Substitutions in a nanobody modelled against YgiN

The target is the quinol monooxygenase YgiN from Actinomycetes.

Target sequence: MLTPGPNGPVRPMTRAAESGTEVWAVARLKPHEGKLEEFKRAAAKCREATRTRDTGTLRYEIHLSADESECVFIEGYRDVDALLEHNANIGALLPAMLSTGSVSAELFGHFSDEFKTRWQGDPVQFFAPLEAARSSAGA

Starting nanobody, numbered sequentially along the chain: QVQLVESGGGLVQAEGSLRLSCLVSGDVPSYFSIGWYRQAPGKQREFVARILYDVIISYADSVRGRFTISKDNSKKTLYLQMGSLQPEDTAVYYCRLDGLRTYWGQGTQVTVSS

Backbone model:
Amino acid sequence: MLTPGPNGPVRPMTRAAESGTEVWAVARLKPHEGKLEEFKRAAAKCREATRTRDTGTLRYEIHLSADESECVFIEGYRDVDALLEHNANIGALLPAMLSTGSVSAELFGHFSDEFKTRWQGDPVQFFAPLEAARSSAGA
Amino acid sequence: QVQLVESGGGLVQAEGSLRLSCLVSGDVPSYFSIGWYRQAPGKQREFVARILYDVIISYADSVRGRFTISKDNSKKTLYLQMGSLQPEDTAVYYCRLDGLRTYWGQGTQVTVSS
């Protein structure tokens, strides 16, 4: 009687899956010619507002390619409401940033069809977690 | 509570034009998107056009080039200028505001006859 069976002490990395509520985003912005410094100033304001106002943001990182031609945002939120809180907190700052370049995003997690309609027509793509046991969306 | 009231719908011949208005009034919450959706008889409500963060304009492919969304913040009014209308544009058109919650207007009927 020495070791656990197949369900032994090794835990899967299921914290995000067990919550079922975390959502993540990767957003990309390619600055227009001559707009990089304006972008950097606007992005700094968004980062500061995120740091001081958000309550459910798990990660908000902004990365530049080596030639600074593309910016990547890595964003994590406790749930969809936290993502919406973030958008509200930086909403007044976003026009200045988003006018500096072309933007697209990939969103990861469980999003309702209603939520997806808020982004219809925008360059936003949705990905659900890979799950083996979840039934398809029935009524 | 915020209220969204659409107007400007009506009957128009194919290839005609209409301009829809949506008056935003009441206790207006913080929001990041305002736009137009439509629902034809027997179909699901579908996206038409949106202004995101006051600067990014998006259109459904079916209306791109024919419809123009705009707004006048001083009048708290969102507009949809619809040109080159076709019978398949016949629908109830709804104003929609998105923030922490989604708000809908009651809709205005647009009917395009052949």
């Amino acid at each position: 009687m020495l070791t656990p069976g197949p369900n032994g002490p090794v835990r899967p990395m299921t914290r995000a899956a067990e919550s079922g509520t975390e959502v993540w985003a990767v957003a990309r912005l390619k600055p227009h010619e001559g707009k990089l410094e304006e972008f950097k100033r606007a992005a700094a304001k968004c980062r500061e507002a995120t740091r001081t106002r958000d309550t459910g943001t798990l990660r908000y990182e902004i990365h530049l390619s080596a030639d600074e031609s593309e910016c990547v945002f890595i964003e994590g939120y406790r749930d969809v409401d936290a993502l919406l809180e973030h958008n509200a907190n930086i909403g007044a700052l976003l026009p200045a940033m988003l006018s500096t370049g072309s933007v697209s995003a990939e969103l990861f997690g469980h999003f309702s069809d209603e939520f997806k309609t808020r982004w219809q027509g925008d360059p936003v793509q949705f990905f659900a977690p890979l799950e083996a046991a979840r039934s398809s969306a029935g009524a | 509570q915020v209220q969204l009231v659409e107007s400007g719908g009506g009957l128009v011949q194919a290839e005609g034009s209409l301009r829809l208005s949506c008056l935003v009034s009441g206790d207006v919450p913080s929001y990041f998107s305002i736009g137009w959706y439509r629902q034809a008889p027997g179909k699901q409500r579908e996206f038409v056009a949106r202004i995101l963060y006051d600067v990014i304009i998006s259109y459904a492919d079916s209306v791109r080039g024919r419809f123009t969304i705009s707004k006048d913040n001083s009048k708290k009014t969102l507009y949809l200028q619809m040109g080159s209308l076709q019978p398949e544009d016949t629908a109830v058109y709804y104003c929609r505001l998105d923030g922490l919650r989604t708000y809908w207007g009651q809709g205005t009927q647009v009917t395009v006859s052949s």

Every structure and outcome here is a computer prediction, with no laboratory measurement behind it.

Q: In round 1, what does p.Ser30Asn + p.Arg101Lys do in the nanobody's CDR1 and CDR3 loops?

A: The pair is predicted to leave the stability of the complex about unchanged. Both substitutions are conservative, keeping position 30 polar and position 101 positive. Neither the starting nanobody nor the variant can be placed reliably on the target, so there are no contacts to compare. The starting design remains the reference, the best so far, on which the next round builds.

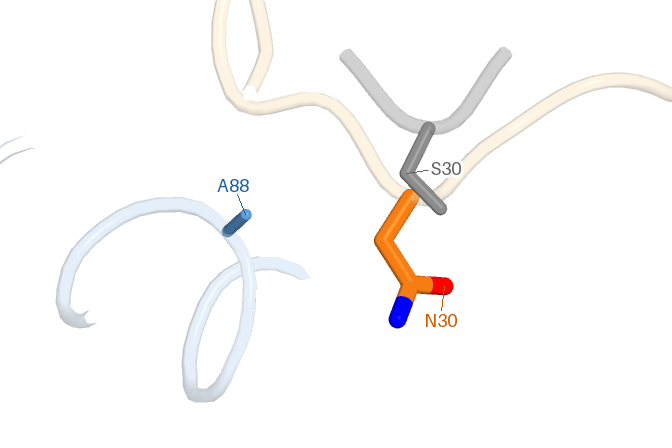
The site of p.Ser30Asn, with the old side chain in gray, the new one in orange and target Ala88 in blue. In every panel, a dashed line is a polar contact in that particular model; the discussion ignores those that don't recur across predictions.

Q: What happens in round 2 with p.Ser30Asn + p.Leu100Gln + p.Thr102Phe, in the same two loops?

A: This combination is predicted to stabilize the complex, and it becomes the reference. The nanobody now takes a defined position against the target's helices. Its Asn30 rests on target Ala88, its Gln100 on target Glu85 and its Phe102 on target Arg118. A polar amide plausibly suits a neighbouring glutamate better than leucine does, and an aromatic ring offers arginine a broad face to lie against. Because the substitutions arrive together, none can take the credit alone.

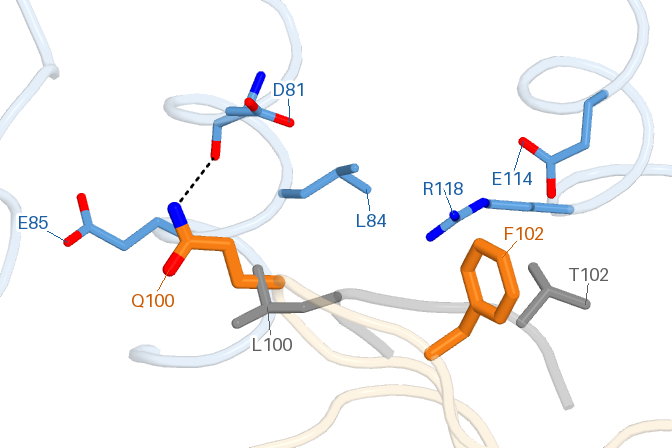
The substitutions p.Leu100Gln + p.Thr102Phe, with target Asp81, Leu84, Glu85, Glu114 and Arg118.

Q: Round 3 enlarges a CDR3 ring with p.Phe102Trp. What is the effect?

A: Predicted stability stays about level, and the reference keeps Phe102. Tryptophan lies against target Arg118 just as phenylalanine does, which suggests that a single ring already supplies what this contact can use.

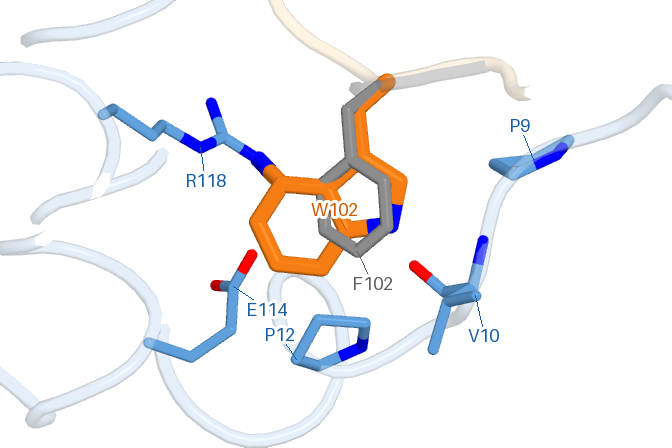
A view of p.Phe102Trp with target Pro9, Val10, Pro12, Glu114 and Arg118, the old binder overlaid on the new pose.

Q: How does p.Gly99Tyr, also in CDR3, fare in round 4?

A: It is predicted to destabilize the complex and is dropped. Nanobody Gly99 only grazes target Leu84 and Ala88, and with tyrosine there the model finds no dependable binding arrangement. The ring may lack room, or the loop may need a backbone shape that glycine adopts more easily.

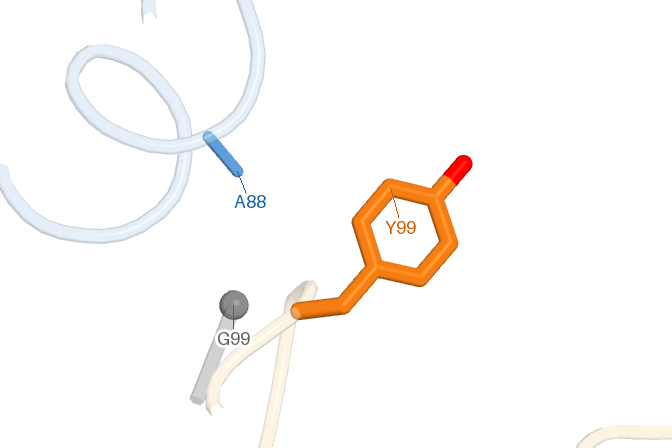
A view of p.Gly99Tyr with target Ala88, the variant overlaid on the earlier design's pose.

Q: What comes of p.Tyr53Ala + p.Gly99Tyr + p.Phe102Asn, spanning CDR2 and CDR3, in round 5?

A: Destabilization is predicted, so the reference stands. There, nanobody Tyr53 hydrogen bonds to target Asn87 and sits against target Leu94 and Leu98, while nanobody Phe102 covers target Arg118. The variant removes both rings and has no reliable placement. It also repeats p.Gly99Tyr, which is unfavorable alone, so the cost of losing either ring cannot be read from this round.

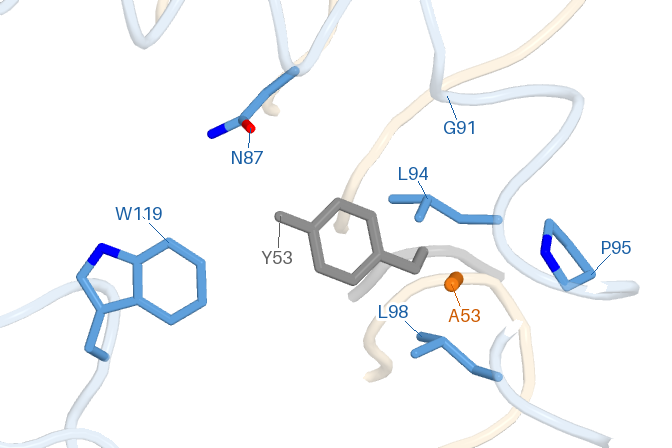
The site of p.Tyr53Ala, with target Asn87, Gly91, Leu94, Pro95, Leu98 and Trp119.

Q: Round 6 removes a hydroxyl from CDR1 with p.Tyr31Phe. What follows?

A: The substitution is predicted to stabilize the complex greatly, and it is carried forward. Local contacts do not explain this: nanobody Tyr31 just brushes target Ala88 and Gly91, and Phe31 makes no persistent contact.

The differences lie elsewhere. Nanobody Tyr37 and Arg50 gain hydrogen bonds to the backbone of target Thr117, and nanobody Arg96 also bonds to that threonine. Meanwhile the nanobody gives up Asn30's contact with target Ala88, Phe32's with target Trp119 and Tyr53's hydrogen bond to target Asn87. Losing the hydroxyl may let the whole nanobody settle into a slightly different seat.

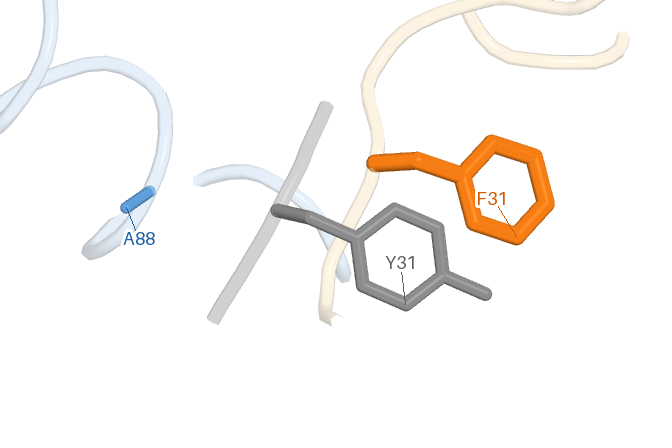
The site of p.Tyr31Phe, with target Ala88.

Q: What does the CDR3 pair p.Arg101Lys + p.Phe102Thr do in round 7?

A: It is predicted to destabilize the complex severely and is not kept. Nanobody Phe102 lies against target Glu114 and Arg118, whereas the small threonine hardly reaches Arg118. At nanobody position 101, lysine loses arginine's faint contact with that same residue. The hydrogen bonds to target Thr117 gained in round 6 disappear, and nanobody Arg96 ends up near the like charge of target Arg118. Loss of the ring is a plausible cause, though the pair is not separated.

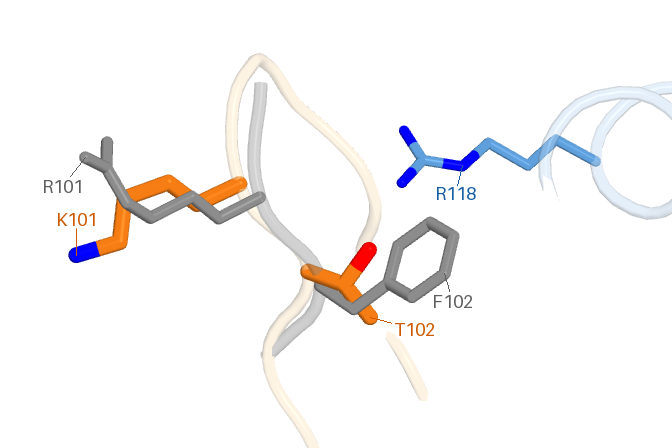
A view of p.Arg101Lys + p.Phe102Thr with target Arg118, the old binder overlaid on the new pose.

Q: Round 8 alters CDR2 and CDR3 with p.Tyr53Thr + p.Asp98Lys. How does the complex respond?

A: A large destabilization is predicted, leaving the reference as it is. Nanobody Tyr53 nestles against target Leu94, Leu98 and Trp119, and nanobody Asp98 sits at the edge of target Arg118. The variant cannot be positioned with confidence. Threonine may be too short for the hydrophobic patch, and lysine may be repelled by the arginine.

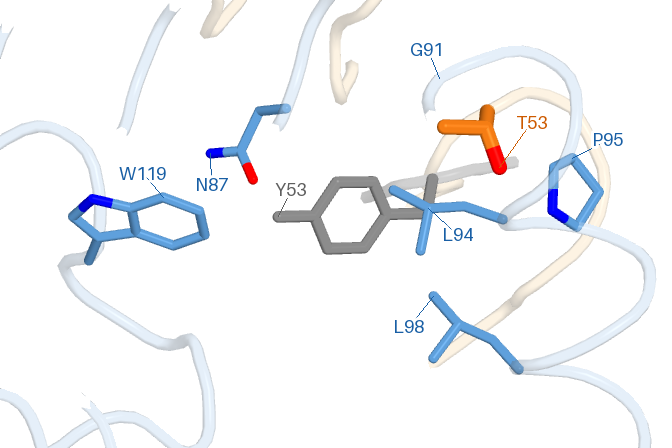
The site of p.Tyr53Thr, with target Asn87, Gly91, Leu94, Pro95, Leu98 and Trp119.

Q: What about p.Phe32Trp + p.Asp54Val, in CDR1 and CDR2, in round 9?

A: These substitutions are predicted to destabilize the complex strongly, and both are discarded. In the reference, nanobody Phe32 presses on target Asn87 and Ala88, and nanobody Asp54 on target Pro95. No trustworthy arrangement emerges for the variant. The larger ring could crowd the target helix, or the branched valine could distort CDR2, but the contacts cannot decide between these ideas.

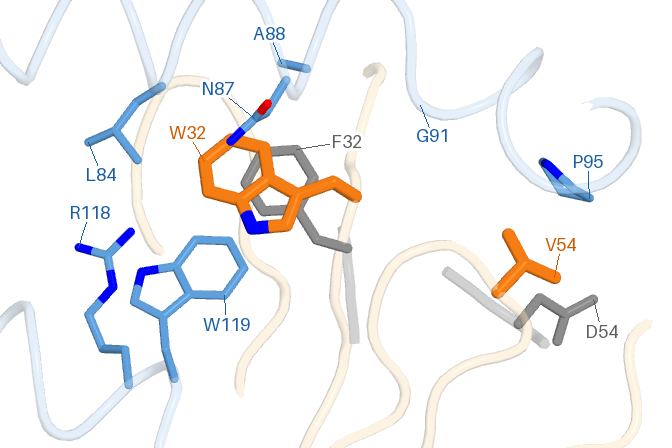
The substitutions p.Phe32Trp + p.Asp54Val, with target residues including Asn87, Ala88, Pro95 and Trp119.

Q: Round 10 removes a hydroxyl from CDR2 with p.Tyr53Phe. What follows?

A: The change is predicted to destabilize the complex greatly, so Tyr53 stays. Phenylalanine still meets target Leu94 and Leu98 but trades target Trp119 for Asn87. Nanobody Gln100 picks up target Asp81 and Glu85, while nanobody Tyr37 and Arg96 lose their hydrogen bonds to target Thr117. The hydroxyl seems to help set the nanobody's orientation, although it shows no hydrogen bond to the target in this reference.

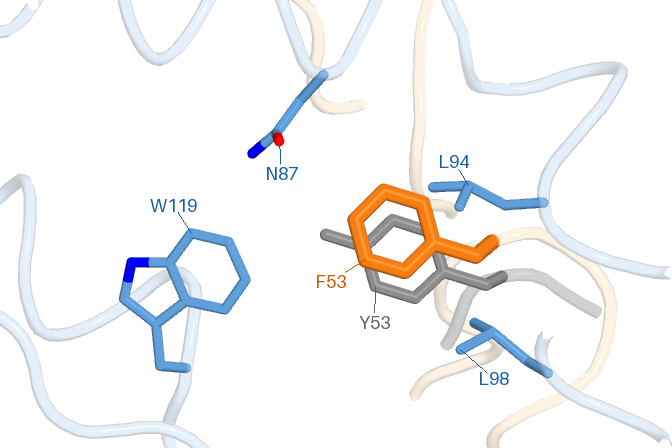
The site of p.Tyr53Phe, with target Asn87, Leu94, Leu98 and Trp119.

Q: How does p.Tyr59Leu + p.Arg101Lys, in CDR2 and CDR3, fare in round 11?

A: The pair is predicted to stabilize the complex and joins the reference. Nanobody Leu59 lightly touches target Gly121, where tyrosine has no lasting contact, and nanobody Lys101 skims target Arg118 as arginine does. Farther away, nanobody Phe31 settles onto target Asn87, Gly91 and Leu94, while nanobody Phe32, Tyr53 and Ser58 each lose some packing.

The light contacts at the substituted positions do not explain the gain, and neither change is isolated. Still, the acceptance of Lys101 here hints that p.Phe102Thr is the harmful part of round 7.

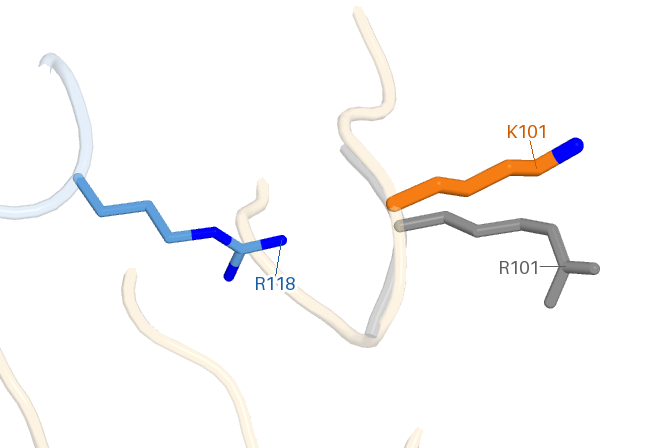
The site of p.Arg101Lys, with target Arg118.

Q: Round 12 makes a CDR2 side chain polar with p.Leu52Asn. What is the effect?

A: The prediction is essentially neutral, and Leu52 is retained. Leucine leans on target Trp119, while asparagine instead hydrogen bonds to target Asp122. Nanobody Phe31 also loses target Leu94, and nanobody Tyr53 loses the hydrogen bond to target Trp119 that it makes in the current reference. The new polar contact may roughly offset these losses.

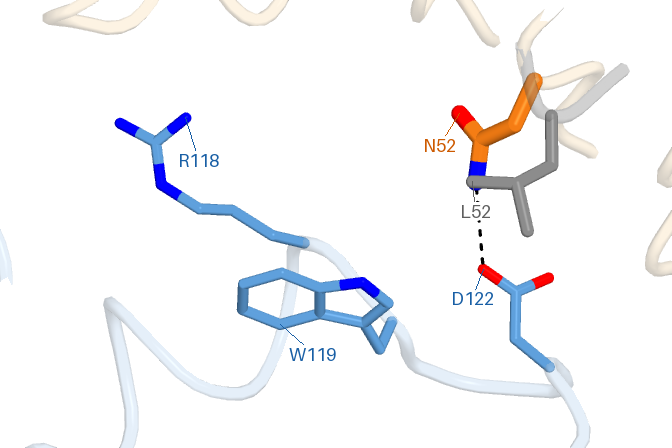
The site of p.Leu52Asn, with target Arg118, Trp119 and Asp122.

Q: What does p.Arg96Asn + p.Gly99Ile + p.Phe102Tyr, all in CDR3, do in round 13?

A: It is predicted to destabilize the complex sharply and is set aside. Nanobody Arg96 hydrogen bonds to target Thr117, including its backbone, and the backbone of nanobody Gly99 bonds to target Arg118. Neither replacement holds a steady contact, and nanobody Tyr102 keeps target Arg118 but not Glu114. Hydrogen bonds from nanobody Tyr37 and Tyr53 also vanish, and gains such as a salt bridge from nanobody Asp98 to target Arg118 do not compensate. Asparagine is probably too short and isoleucine may strain the loop, but their shares are unknown.

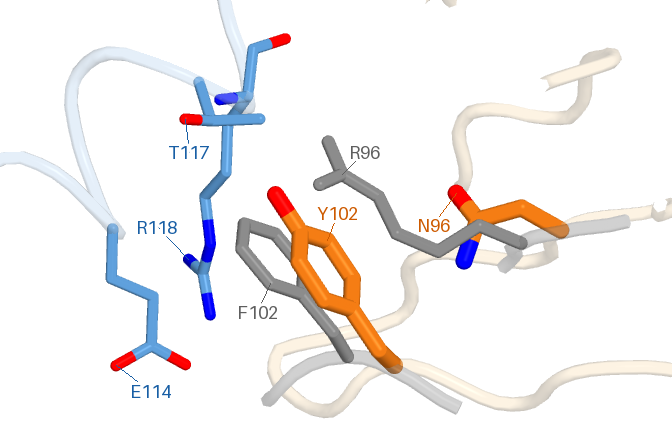
The substitutions p.Arg96Asn + p.Phe102Tyr, with target Glu114, Thr117 and Arg118.

Q: Round 14 changes every CDR with p.Phe31Leu + p.Leu52Ile + p.Asp98Trp. What results?

A: The complex is predicted to be heavily destabilized, and the reference is unchanged. Nanobody Phe31 spans target Asn87, Ala88, Gly91 and Leu94, nanobody Leu52 meets target Trp119, and nanobody Asp98 just reaches target Arg118. The variant has no credible placement to compare. Replacing a small acid with bulky tryptophan is the most drastic change chemically, but any of the substitutions could contribute.

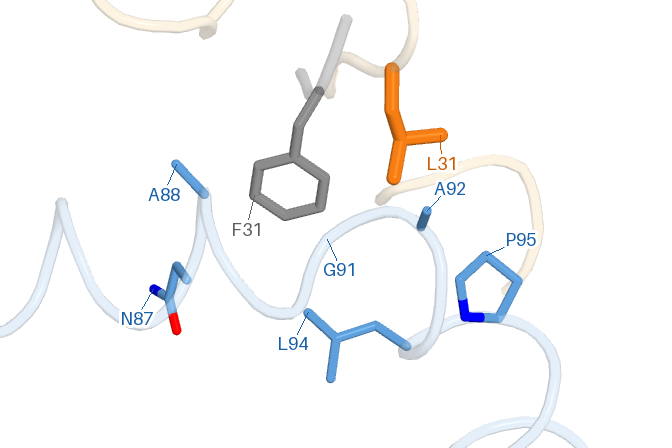
A view of p.Phe31Leu with target Asn87, Ala88, Gly91, Ala92, Leu94 and Pro95, the variant overlaid on the earlier design's pose.

Q: What happens when round 15 adds a positive charge to CDR2 with p.Ser58Arg?

A: The substitution is predicted to destabilize the complex, so serine stays. Nanobody Ser58 hydrogen bonds to target Asp122. Arginine forms a salt bridge with that aspartate, bonds to the backbone of target Gly121 and lies against both. However, nanobody Phe31 loses target Asn87 and Leu94, and nanobody Leu52 loses target Trp119. Fitting the long side chain here may shift the nanobody, so that richer local contacts come at the expense of the wider interface.

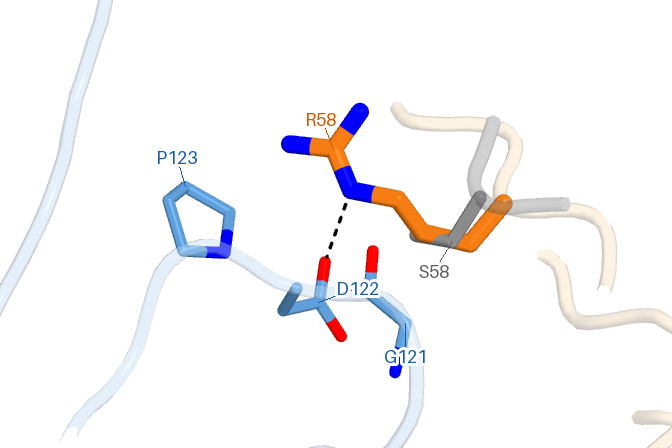
The site of p.Ser58Arg, with target Gly121, Asp122 and Pro123.

Q: How does the ring swap p.Tyr53His in CDR2 fare in round 16?

A: It is predicted to destabilize the complex and is not adopted. Histidine keeps the contacts with target Leu94 and Leu98 but lacks tyrosine's hydrogen bond to target Trp119. Together with the phenylalanine result, this suggests that the position favors both a ring and a polar tip with tyrosine's reach.

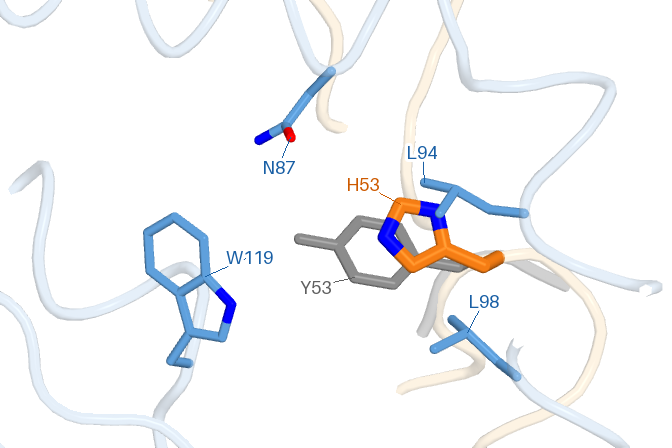
The site of p.Tyr53His, with target Asn87, Leu94, Leu98 and Trp119.

Q: In round 17, what comes of p.Asp54Tyr + p.Ile56Lys + p.Asp98His, across CDR2 and CDR3?

A: A major destabilization is predicted, and none is carried forward. Nanobody Ile56 rests on target Leu98, while nanobody Asp54 and Asp98 make glancing contact with target Pro95 and Arg118, respectively. The variant's position on the target is unresolved. Lysine probably suits a leucine neighbour poorly, and removing both acids makes the loops more positive still, but these effects cannot be separated.

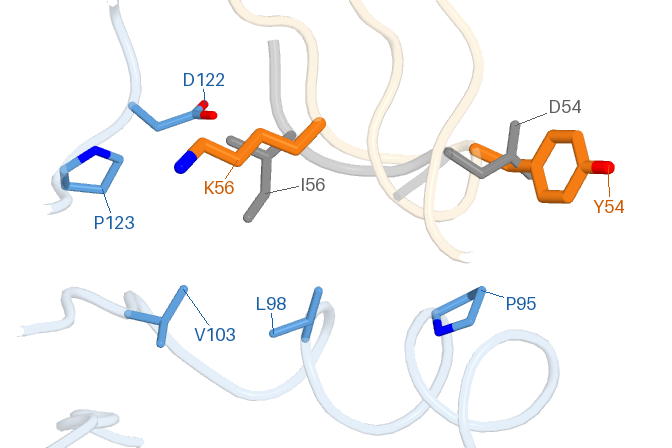
The substitutions p.Asp54Tyr + p.Ile56Lys, with target Pro95, Leu98, Val103, Asp122 and Pro123.

Q: Round 18 removes a CDR1 side chain with p.Phe31Gly. What is the effect?

A: Predicted stability is about the same, and the reference keeps Phe31. The ring covers target Asn87, Ala88, Gly91 and Leu94, whereas glycine only brushes target Asn87, Gly91 and Ala92. That packing therefore seems dispensable. The gain in round 6 may owe more to removing tyrosine's hydroxyl than to anything the phenyl ring supplies.

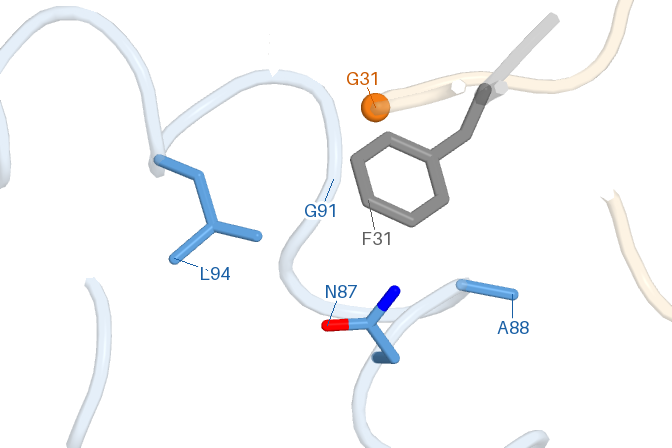
The site of p.Phe31Gly, with target Asn87, Ala88, Gly91 and Leu94.

Q: Which design is best overall?

A: It is the reference from round 11, carrying p.Ser30Asn + p.Tyr31Phe + p.Tyr59Leu + p.Leu100Gln + p.Arg101Lys + p.Thr102Phe. Its interface is modelled with confidence, and its complex is predicted to be far more stable than that of the starting nanobody.

Final sequence: QVQLVESGGGLVQAEGSLRLSCLVSGDVPNFFSIGWYRQAPGKQREFVARILYDVIISLADSVRGRFTISKDNSKKTLYLQMGSLQPEDTAVYYCRLDGQKFYWGQGTQVTVSS

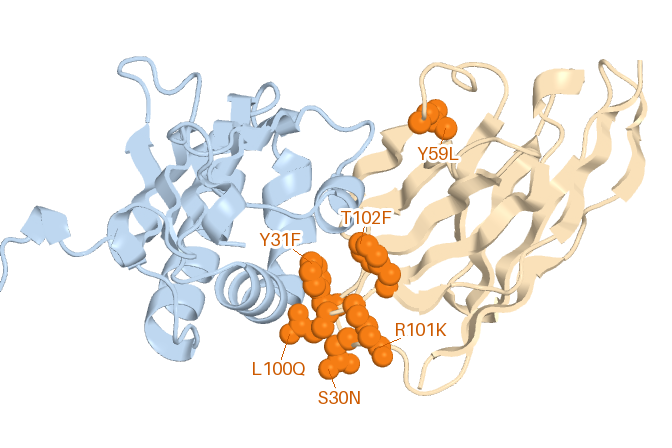
The whole final complex, with the target in pale blue, the nanobody in pale orange and side chains that differ from the start as orange spheres.

Q: What does this target want from a binder?

A: The predictions favor a hydrogen bond network along the target stretch from Thr117 to Asp122. Nanobody Tyr37, Arg50 and Arg96 use long polar side chains to reach target Thr117, and the backbone of nanobody Gly99 and Gln100 bonds to target Arg118. Target Asp122 takes a salt bridge from nanobody Arg50 and a hydrogen bond from the small Ser58. Aromatic rings flank the network, with nanobody Phe47 on target Gln120 and Gly121, and phenylalanine or tryptophan at nanobody position 102 on target Arg118.

On the target helix bearing Leu94, Pro95 and Leu98, the predictions favor hydrophobic cover from nanobody Val55, Ile56 and Tyr53, which also bonds to target Trp119. Nanobody position 31 does better with phenylalanine than tyrosine and tolerates glycine, while position 52 accepts leucine or asparagine.

In the nanobody, the predictions argue against replacing Tyr53, adding bulk at Gly99 or putting arginine at position 58. Shortening Arg96, losing the ring at 102 and replacing Phe32, Asp54, Ile56 or Asp98 also look risky, though that evidence comes only from combined substitutions. Above all, they favor keeping the bonds to target Thr117 over adding contacts elsewhere.